# Reading a minibinder interface on a Bacillales methyltransferase

The starting design is an 87-residue minibinder that sits against a methyltransferase from Bacillales, mainly through its first helix and fourth strand.

Target sequence: MIEFGCGDGNQLKYMNYPNYLGMDISSTSIDICSKMFEKDEAKSFLLYNPKYFINNGYFTSDLVVCLDVLYHITNEDDFWKTLDDIFSCKASFIILYTRITKPEEFVHGIPTIQDRDILNCLSKYEDYKITEIIEQKYIKNCQEQVLLS

Starting binder: GWEEVYDGGGLVDVEERVLEDDLDIRVRWPVDEEIIIKVLEIVEEFYKKMLKMIEWEGEAIIRFRKSDKEYFKELLSKLVELAEELQ

Folding the sequences together gives this model.
């Protein structure tokens, strides 16, 4: 499993995946995770920067997960590079938990949020199909789980 | 503890730590975009061969099984080659 945006690793306390690589743009997050999981040989951590990250085919996994990251990437080049890097891992399954909004419902004026037509963006990756969209009907946000394979 | 195995003069410095069943390599490099990219390209090649990796701000710690010491030596050789190219 490879995760884009592992954060402080609290979600990992309840996970038992045999091989895990967590990535995050925050060096503080990587430091927290490295200390929390120091004795866990199943968990690796890498400081992610879309400008430096290169995958010549060695970073591969059956599962890639990206939770609440994509709509926080306001720089357009960084957004597309992050998507390219997610798909470069050639996972059998990709789970995206992100905002899915219509153009008329886009959030404006929040400096840390950039809404996009994410389903159209995902169409760039023709080797994958959206197999499921799980709607969060009881939550005020437009966040949905997108499963690709 | 950590023992020096290569002194790159601050360009690429390498240490090792011997554990009971494992070997750790610690690589340190300057926070410079070109150097970061080159180090990560070398380290990536060993992702499937290493036991565990922690990488952050100009430092990586990579663990190998002692039985995989040939991969440790290969990684070290590539890092030394990079350091010599940067001089």
């Amino acid at each position: 499993m490879i995760e884009f945006g592992c954060g402080d690793g609290n979600q990992l306390k309840y996970m038992n995946y045999p091989n895990y690589l967590g990535m995050d743009i925050s060096s503080t997050s990587i430091d927290i995770c490295s200390k929390m999981f120091e004795k866990d040989e199943a968990k690796s951590f890498l400081l992610y920067n879309p400008k430096y990250f290169i995958n010549n085919g060695y970073f591969t996994s059956d599962l890639v997960v990206c939770l609440d990251v994509l709509y926080h990437i306001t720089n357009e080049d960084d957004f597309w590079k992050t998507l390219d890097d997610i798909f470069s891992c050639k996972a059998s399954f990709i789970i995206l938990y992100t905002r899915i909004t219509k153009p008329e419902e886009f959030v404006h004026g929040i400096p840390t949020i950039q809404d996009r037509d994410i389903l159209n963006c995902l169409s760039k990756y023709e080797d994958y199909k959206i197999t499921e969209i799980i709607e969060q009907k009881y939550i005020k946000n437009c966040q949905e789980q997108v499963l690709l394979s | 503890g950590w023992e020096e195995v290569y002194d790159g003069g601050g360009l690429v410095d390498v240490e090792e730590r011997v554990l009971e069943d494992d070997l750790d390599i610690r690589v340190r490099w300057p926070v410079d975009e070109e150097i970061i990219i080159k180090v990560l390209e070398i380290v990536e090649e060993f992702y499937k061969k290493m036991l565990k990796m922690i990488e952050w701000e100009g430092e990586a710690i990579i663990r190998f099984r002692k039985s995989d010491k040939e991969y440790f030596k290969e990684l070290l050789s590539k890092l030394v080659e990079l350091a010599e190219e940067l001089q």

The binder's helix 1 lies along a target loop running from Tyr52 to Thr60. Its strand 4 pairs with the target strand carrying Phe45 and Leu47, and the following binder loop reaches a target helix at Ser27 and Ile30.

All structures and effects on binding here come from a computer model's assessment of the interface, not from measurement. Each mutant is compared with the parent sequence, meaning the best design so far.

## 1. K52Q

Lys52, on binder strand 4, hydrogen-bonds to the backbone of target Phe37, Glu38 and Asp40. What happens with glutamine in its place?

Prediction: The mutant ranks far lower and has no reliable docked position. Lysine probably sets its positive charge among the carbonyl oxygens at the end of a target helix, which shorter, neutral glutamine cannot imitate.

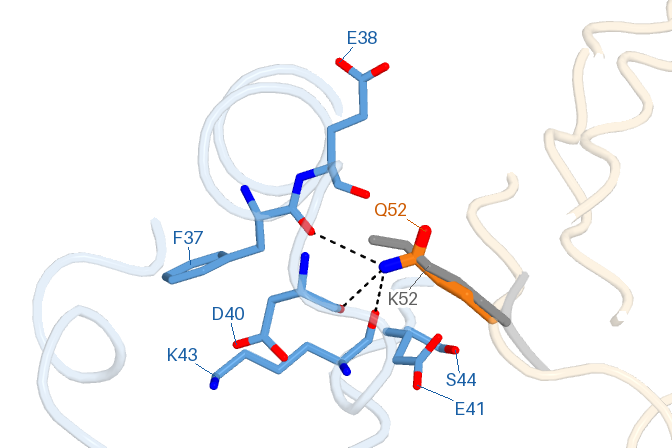
K52Q near target Phe37, Glu38 and Asp40, with the old side chain gray, the new one orange and target residues blue. Here and below, any dashes link polar atoms that lie close in one sampled model; a bond that most other predictions lack is treated as absent in the text.

## 2. Y47L

Tyr47, on binder helix 1, rests against target Leu21 and Phe59. How does leucine fare here?

Prediction: The predicted loss is large, and the binder's placement becomes uncertain. Leucine is hydrophobic, but may lack the reach and broad face that let an aromatic ring cover this patch.

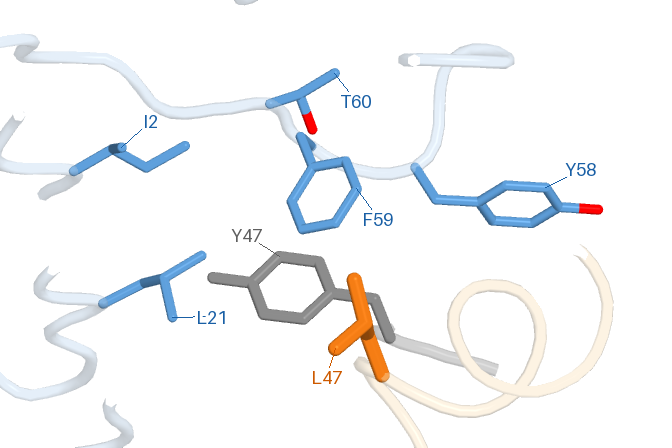
Y47L beside target Ile2, Leu21 and Phe59.

## 3. K52G

Glycine removes the side chain of binder Lys52, the partner of the target backbone at Phe37, Glu38 and Asp40. How does the interface respond?

Prediction: The modelled interaction gets much weaker, with no dependable arrangement of the two chains. Glycine has nothing to extend toward those carbonyls, and its flexibility may also loosen the binder strand.

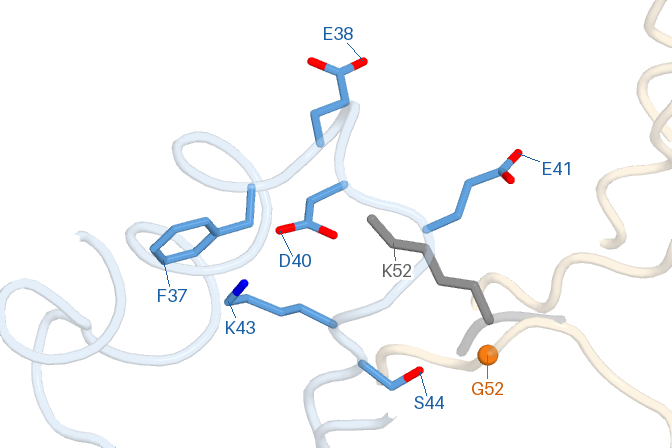
K52G laid onto the parent's pose, near target Phe37, Glu38 and Asp40.

## 4. I37Y

Ile37, on binder helix 1, touches target Tyr52 and Ile54. What does tyrosine do in this spot?

Prediction: This mutant ranks higher and becomes the parent sequence. Tyr37 keeps both partners, while binder Leu40 gains contact with target Tyr52 and binder Glu33 loses it. The helix may settle more favorably against the loop.

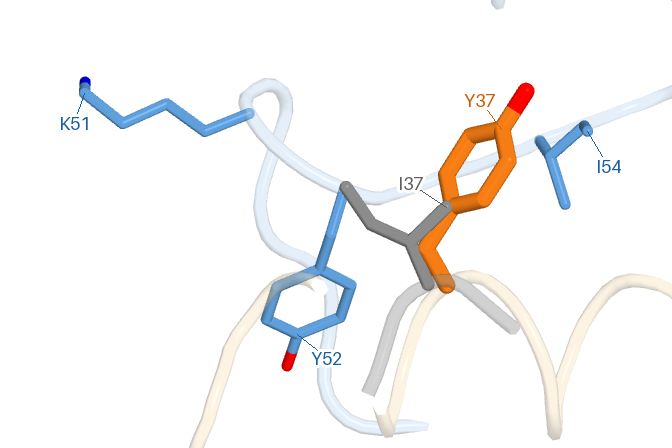
I37Y with target Lys51, Tyr52 and Ile54.

## 5. E44V

Glu44, on binder helix 1, lies against target Asn55, Asn56, Tyr58 and Phe59, and hydrogen-bonds to the backbone of Asn56, Gly57 and Tyr58. What follows a change to valine?

Prediction: A large predicted loss follows, and the binder is no longer placed with confidence. The carboxylate likely anchors the target loop through its backbone NH groups, whereas valine's short, nonpolar side chain accepts no hydrogen bonds.

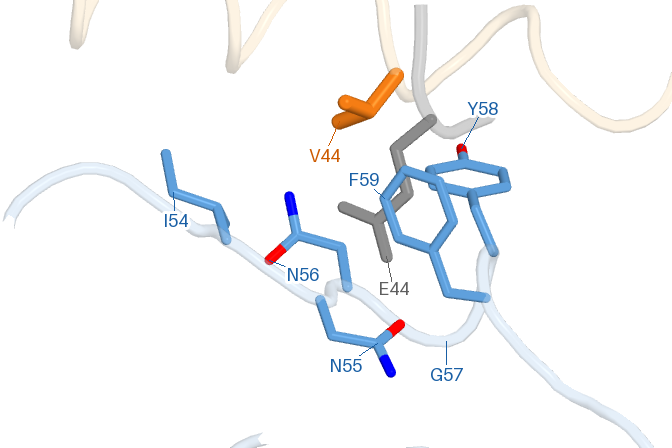
E44V along the target loop from Ile54 to Phe59.

## 6. K52E

Binder Lys52 meets the backbone of target Phe37, Glu38 and Asp40. What if glutamate reverses its charge?

Prediction: The design ranks far below its parent, without a convincing bound arrangement. A carboxylate cannot donate hydrogen bonds to carbonyls, and target Glu38, Asp40 and Glu41 probably repel it.

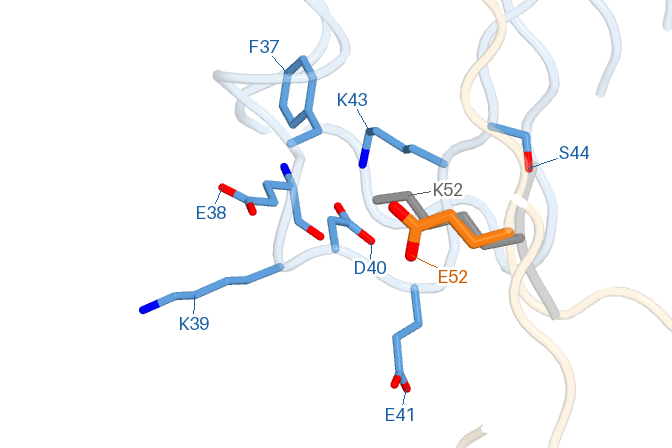
K52E laid onto the parent's pose, beside target Phe37, Glu38, Asp40 and Glu41.

## 7. E57W

Glu57, in the binder loop after strand 4, touches and hydrogen-bonds to target Ser27. How does tryptophan compare?

Prediction: The modelled interaction is far weaker. Trp57 lies against target Leu47 and Asn49 instead. Some contacts appear elsewhere, but binder Leu40 leaves target Tyr52, and binder Glu44 loses its contact with target Asn55 and its bond to the Asn56 backbone. Accommodating the bulky ring may disturb the seating of helix 1.

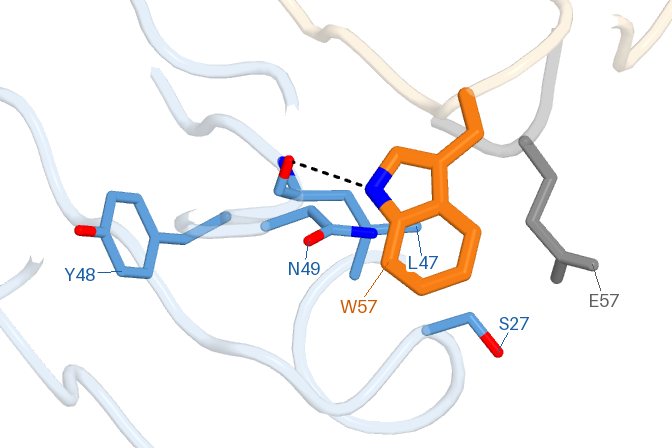
E57W among target Ser27, Leu47 and Asn49.

## 8. I54M

Ile54, on binder strand 4, sits against target Ser34 and Phe45. Where does methionine rank?

Prediction: It ranks much lower, leaving the docking unresolved. Isoleucine's branched side chain favors a strand and may fit this surface more snugly than long, flexible methionine.

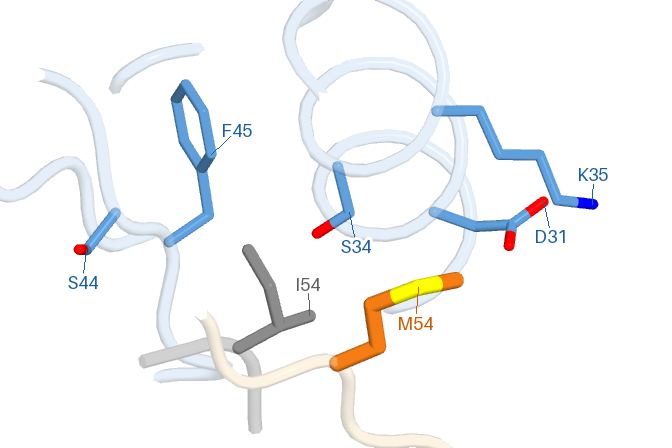
I54M next to target Ser34 and Phe45.

## 9. Y37T

Binder Tyr37 leans on target Tyr52 and Ile54. What comes of replacing it with threonine?

Prediction: The result is a predicted gain, and Thr37 is carried forward. It still touches target Ile54 and now hydrogen-bonds to the backbone of target Tyr52. Elsewhere, binder Lys52 adds a bond to the target Lys43 backbone, while binder Met53 leaves target Phe59. A hydroxyl held close to the helix seems well placed for the loop's exposed backbone.

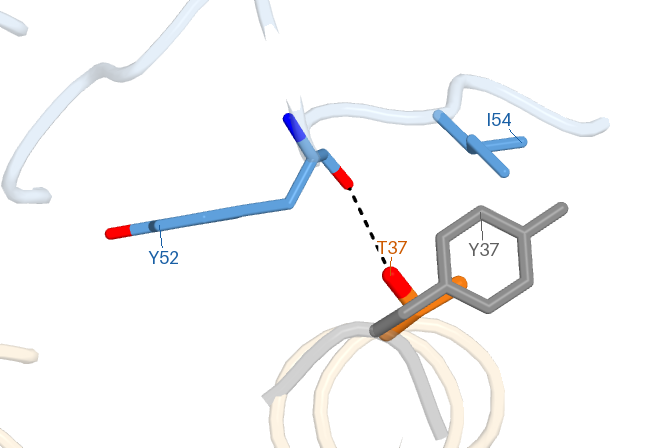
Y37T facing target Tyr52 and Ile54.

## 10. E45P

Glu45, on binder helix 1, contacts target Tyr58. What is the effect of proline?

Prediction: The mutant ranks lower. Pro45 still touches target Tyr58, and binder Glu44 gains a bond to target Asn56, but binder Thr37 leaves target Ile54 and binder Lys48 loses a bond to target Thr60. Proline lacks a backbone NH and may distort the helix that carries these residues.

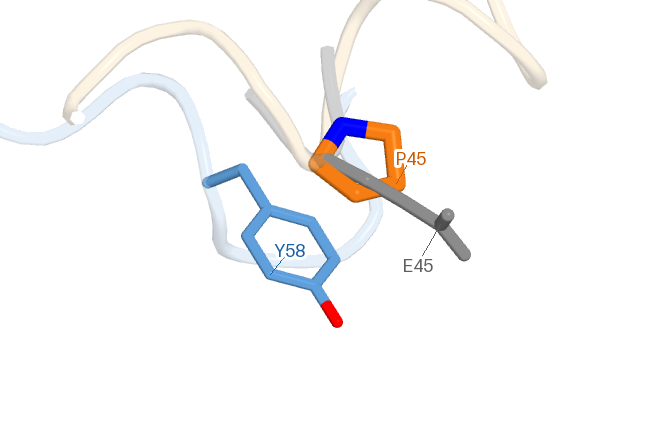
E45P beside target Tyr58.

## 11. T37L

Binder Thr37 bonds to the backbone of target Tyr52 and touches target Ile54. How does leucine perform?

Prediction: There is a large predicted loss. Leu37 touches both residues but makes no hydrogen bond. Packing also disappears between binder Leu40 and target Tyr52, and between binder Glu44 and target Asn55 and Asn56. The Leu40 contact accompanies tyrosine and threonine at position 37, but not isoleucine or leucine, suggesting that helix seating matters more than side-chain size.

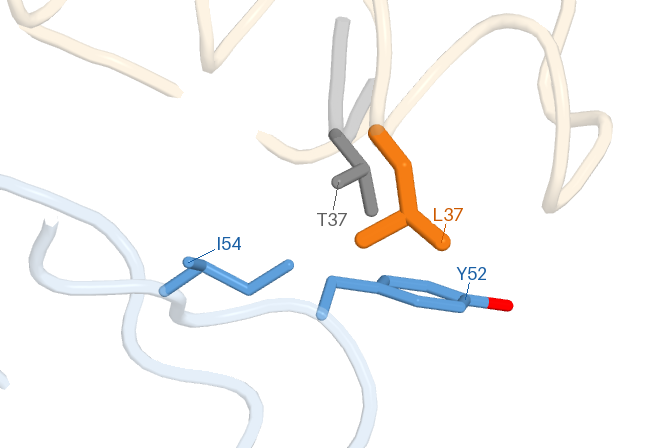
T37L with target Tyr52 and Ile54.

## 12. K48L

Lys48, on binder helix 1, lies against target Thr60 and hydrogen-bonds to its side chain and backbone. What does a change to leucine bring?

Prediction: The modelled interaction weakens sharply. Leu48 finds no consistent partner, binder Leu51 loses target Glu41, and binder Trp56 loses target Ser27. Lysine's long reach and polar tip probably help hold the binder in position.

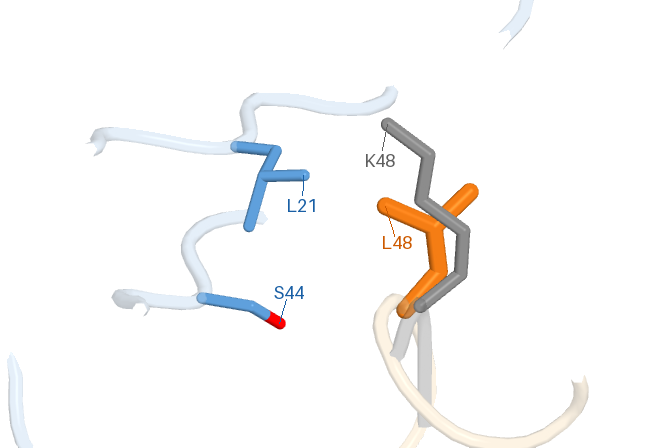
K48L with the old binder laid onto the new pose, near target Leu21 and Ser44.

## 13. E45K

Binder Glu45 rests on target Tyr58. What happens with positively charged lysine there?

Prediction: This mutant ranks far lower, and no trustworthy complex emerges. The Tyr58 contact alone does not explain the result. One possibility is that lysine upsets the charge balance near binder Lys48, a helical turn away.

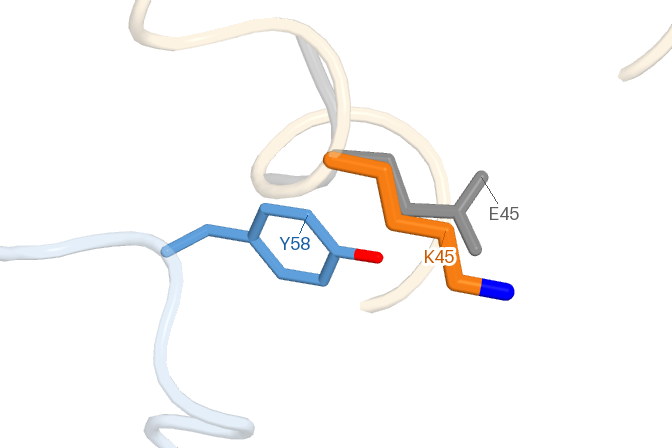
E45K laid onto the parent's pose, beside target Tyr58.

## 14. E55V

Glu55, on binder strand 4, pairs backbone to backbone with target Phe45 and Leu47. Its side chain touches target Leu46 and bonds to the Leu47 backbone. How does valine compare?

Prediction: The modelled interaction gets stronger, making this the parent sequence. Val55 gives up the side-chain bond but keeps the pairing and the Leu46 contact. Binder Met53 now touches target Leu21 and Phe59, binder Glu44 trades a bond to target Gly57 for one to Asn56, and binder Trp56 leaves target Ser27. Valine plausibly helps by favoring a strand and offering Leu46 a nonpolar neighbor.

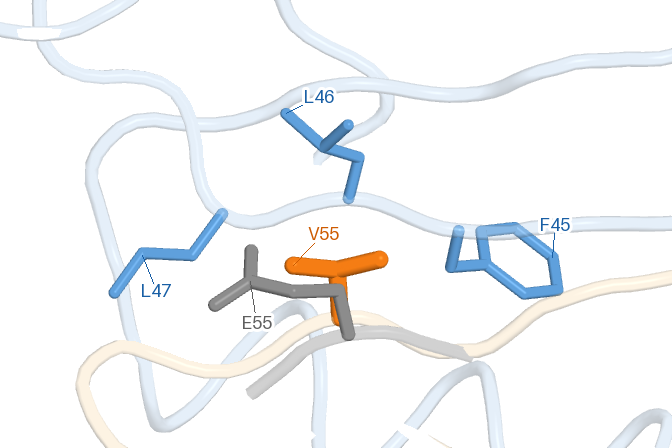
E55V across from target Phe45, Leu46 and Leu47.

## 15. K52F

Binder Lys52 now bonds to the backbone of target Phe37, Glu38, Asp40 and Lys43. What does phenylalanine do here?

Prediction: The predicted loss is large. The binder docks differently, with Phe52 against target Tyr58 and Phe59. Like glutamine, glycine and glutamate, it lacks the charged amino group that the original site appears to need.

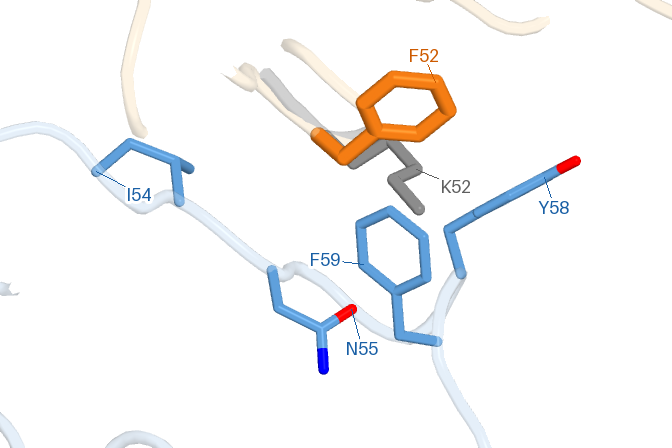
K52F with the old binder laid onto the new pose, near target Tyr58 and Phe59.

## 16. Y47W

Binder Tyr47 covers target Leu21 and Phe59. Where does tryptophan rank?

Prediction: It ranks about level with the parent sequence, so Tyr47 stays. Trp47 keeps both contacts and also reaches target Ser44. Taken with Y47L, this suggests that an aromatic face matters, while extra ring area adds little.

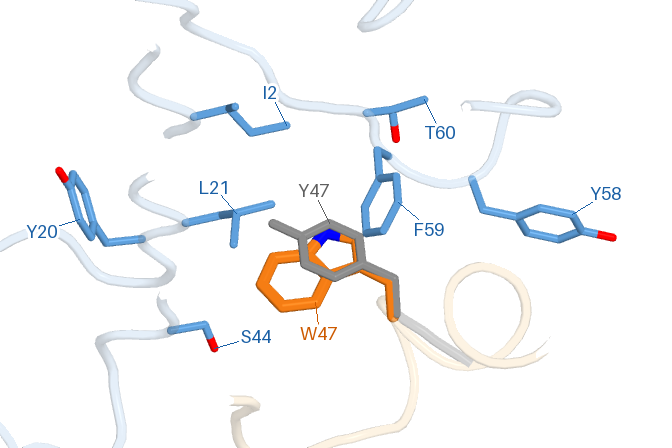
Y47W among target Leu21, Ser44 and Phe59.

## The best design

The best design carries I37T, reached by way of tyrosine, and E55V. It ranks far higher than the start, and its interface is predicted with confidence.

Final binder: GWEEVYDGGGLVDVEERVLEDDLDIRVRWPVDEEIITKVLEIVEEFYKKMLKMIVWEGEAIIRFRKSDKEYFKELLSKLVELAEELQ

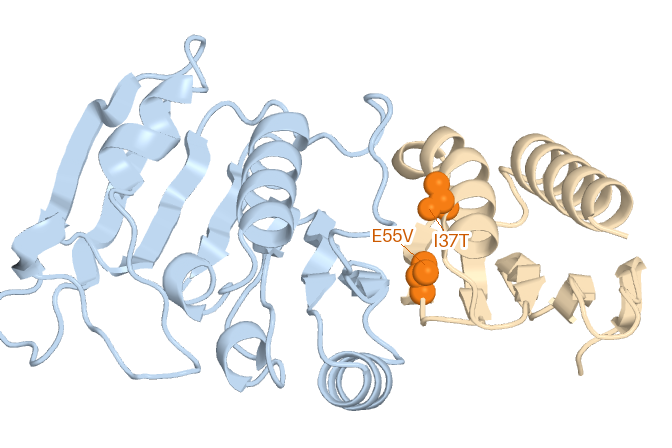
The final complex, with the target pale blue, the binder pale orange and side chains that differ from the start as orange spheres.

## What this target wants from a binder

The predictions favor polar side chains that meet exposed target backbone. Binder Lys52 serves the stretch from target Phe37 to Lys43, binder Glu44 the loop around target Asn56 and Tyr58, binder Lys48 target Thr60, and binder Thr37 target Tyr52.

Between these anchors, they favor well-fitted hydrophobic packing: an aromatic ring at binder position 47 over target Leu21 and Phe59, and branched, strand-forming residues at binder positions 54 and 55 against target Phe45 and Leu46. Glutamate is the best residue tried at binder positions 45 and 57.

The changes to avoid in the binder, on these predictions, are replacing Lys52, making the other polar anchors hydrophobic, and introducing proline or lysine at 45, leucine at 47, methionine at 54 or tryptophan at 57.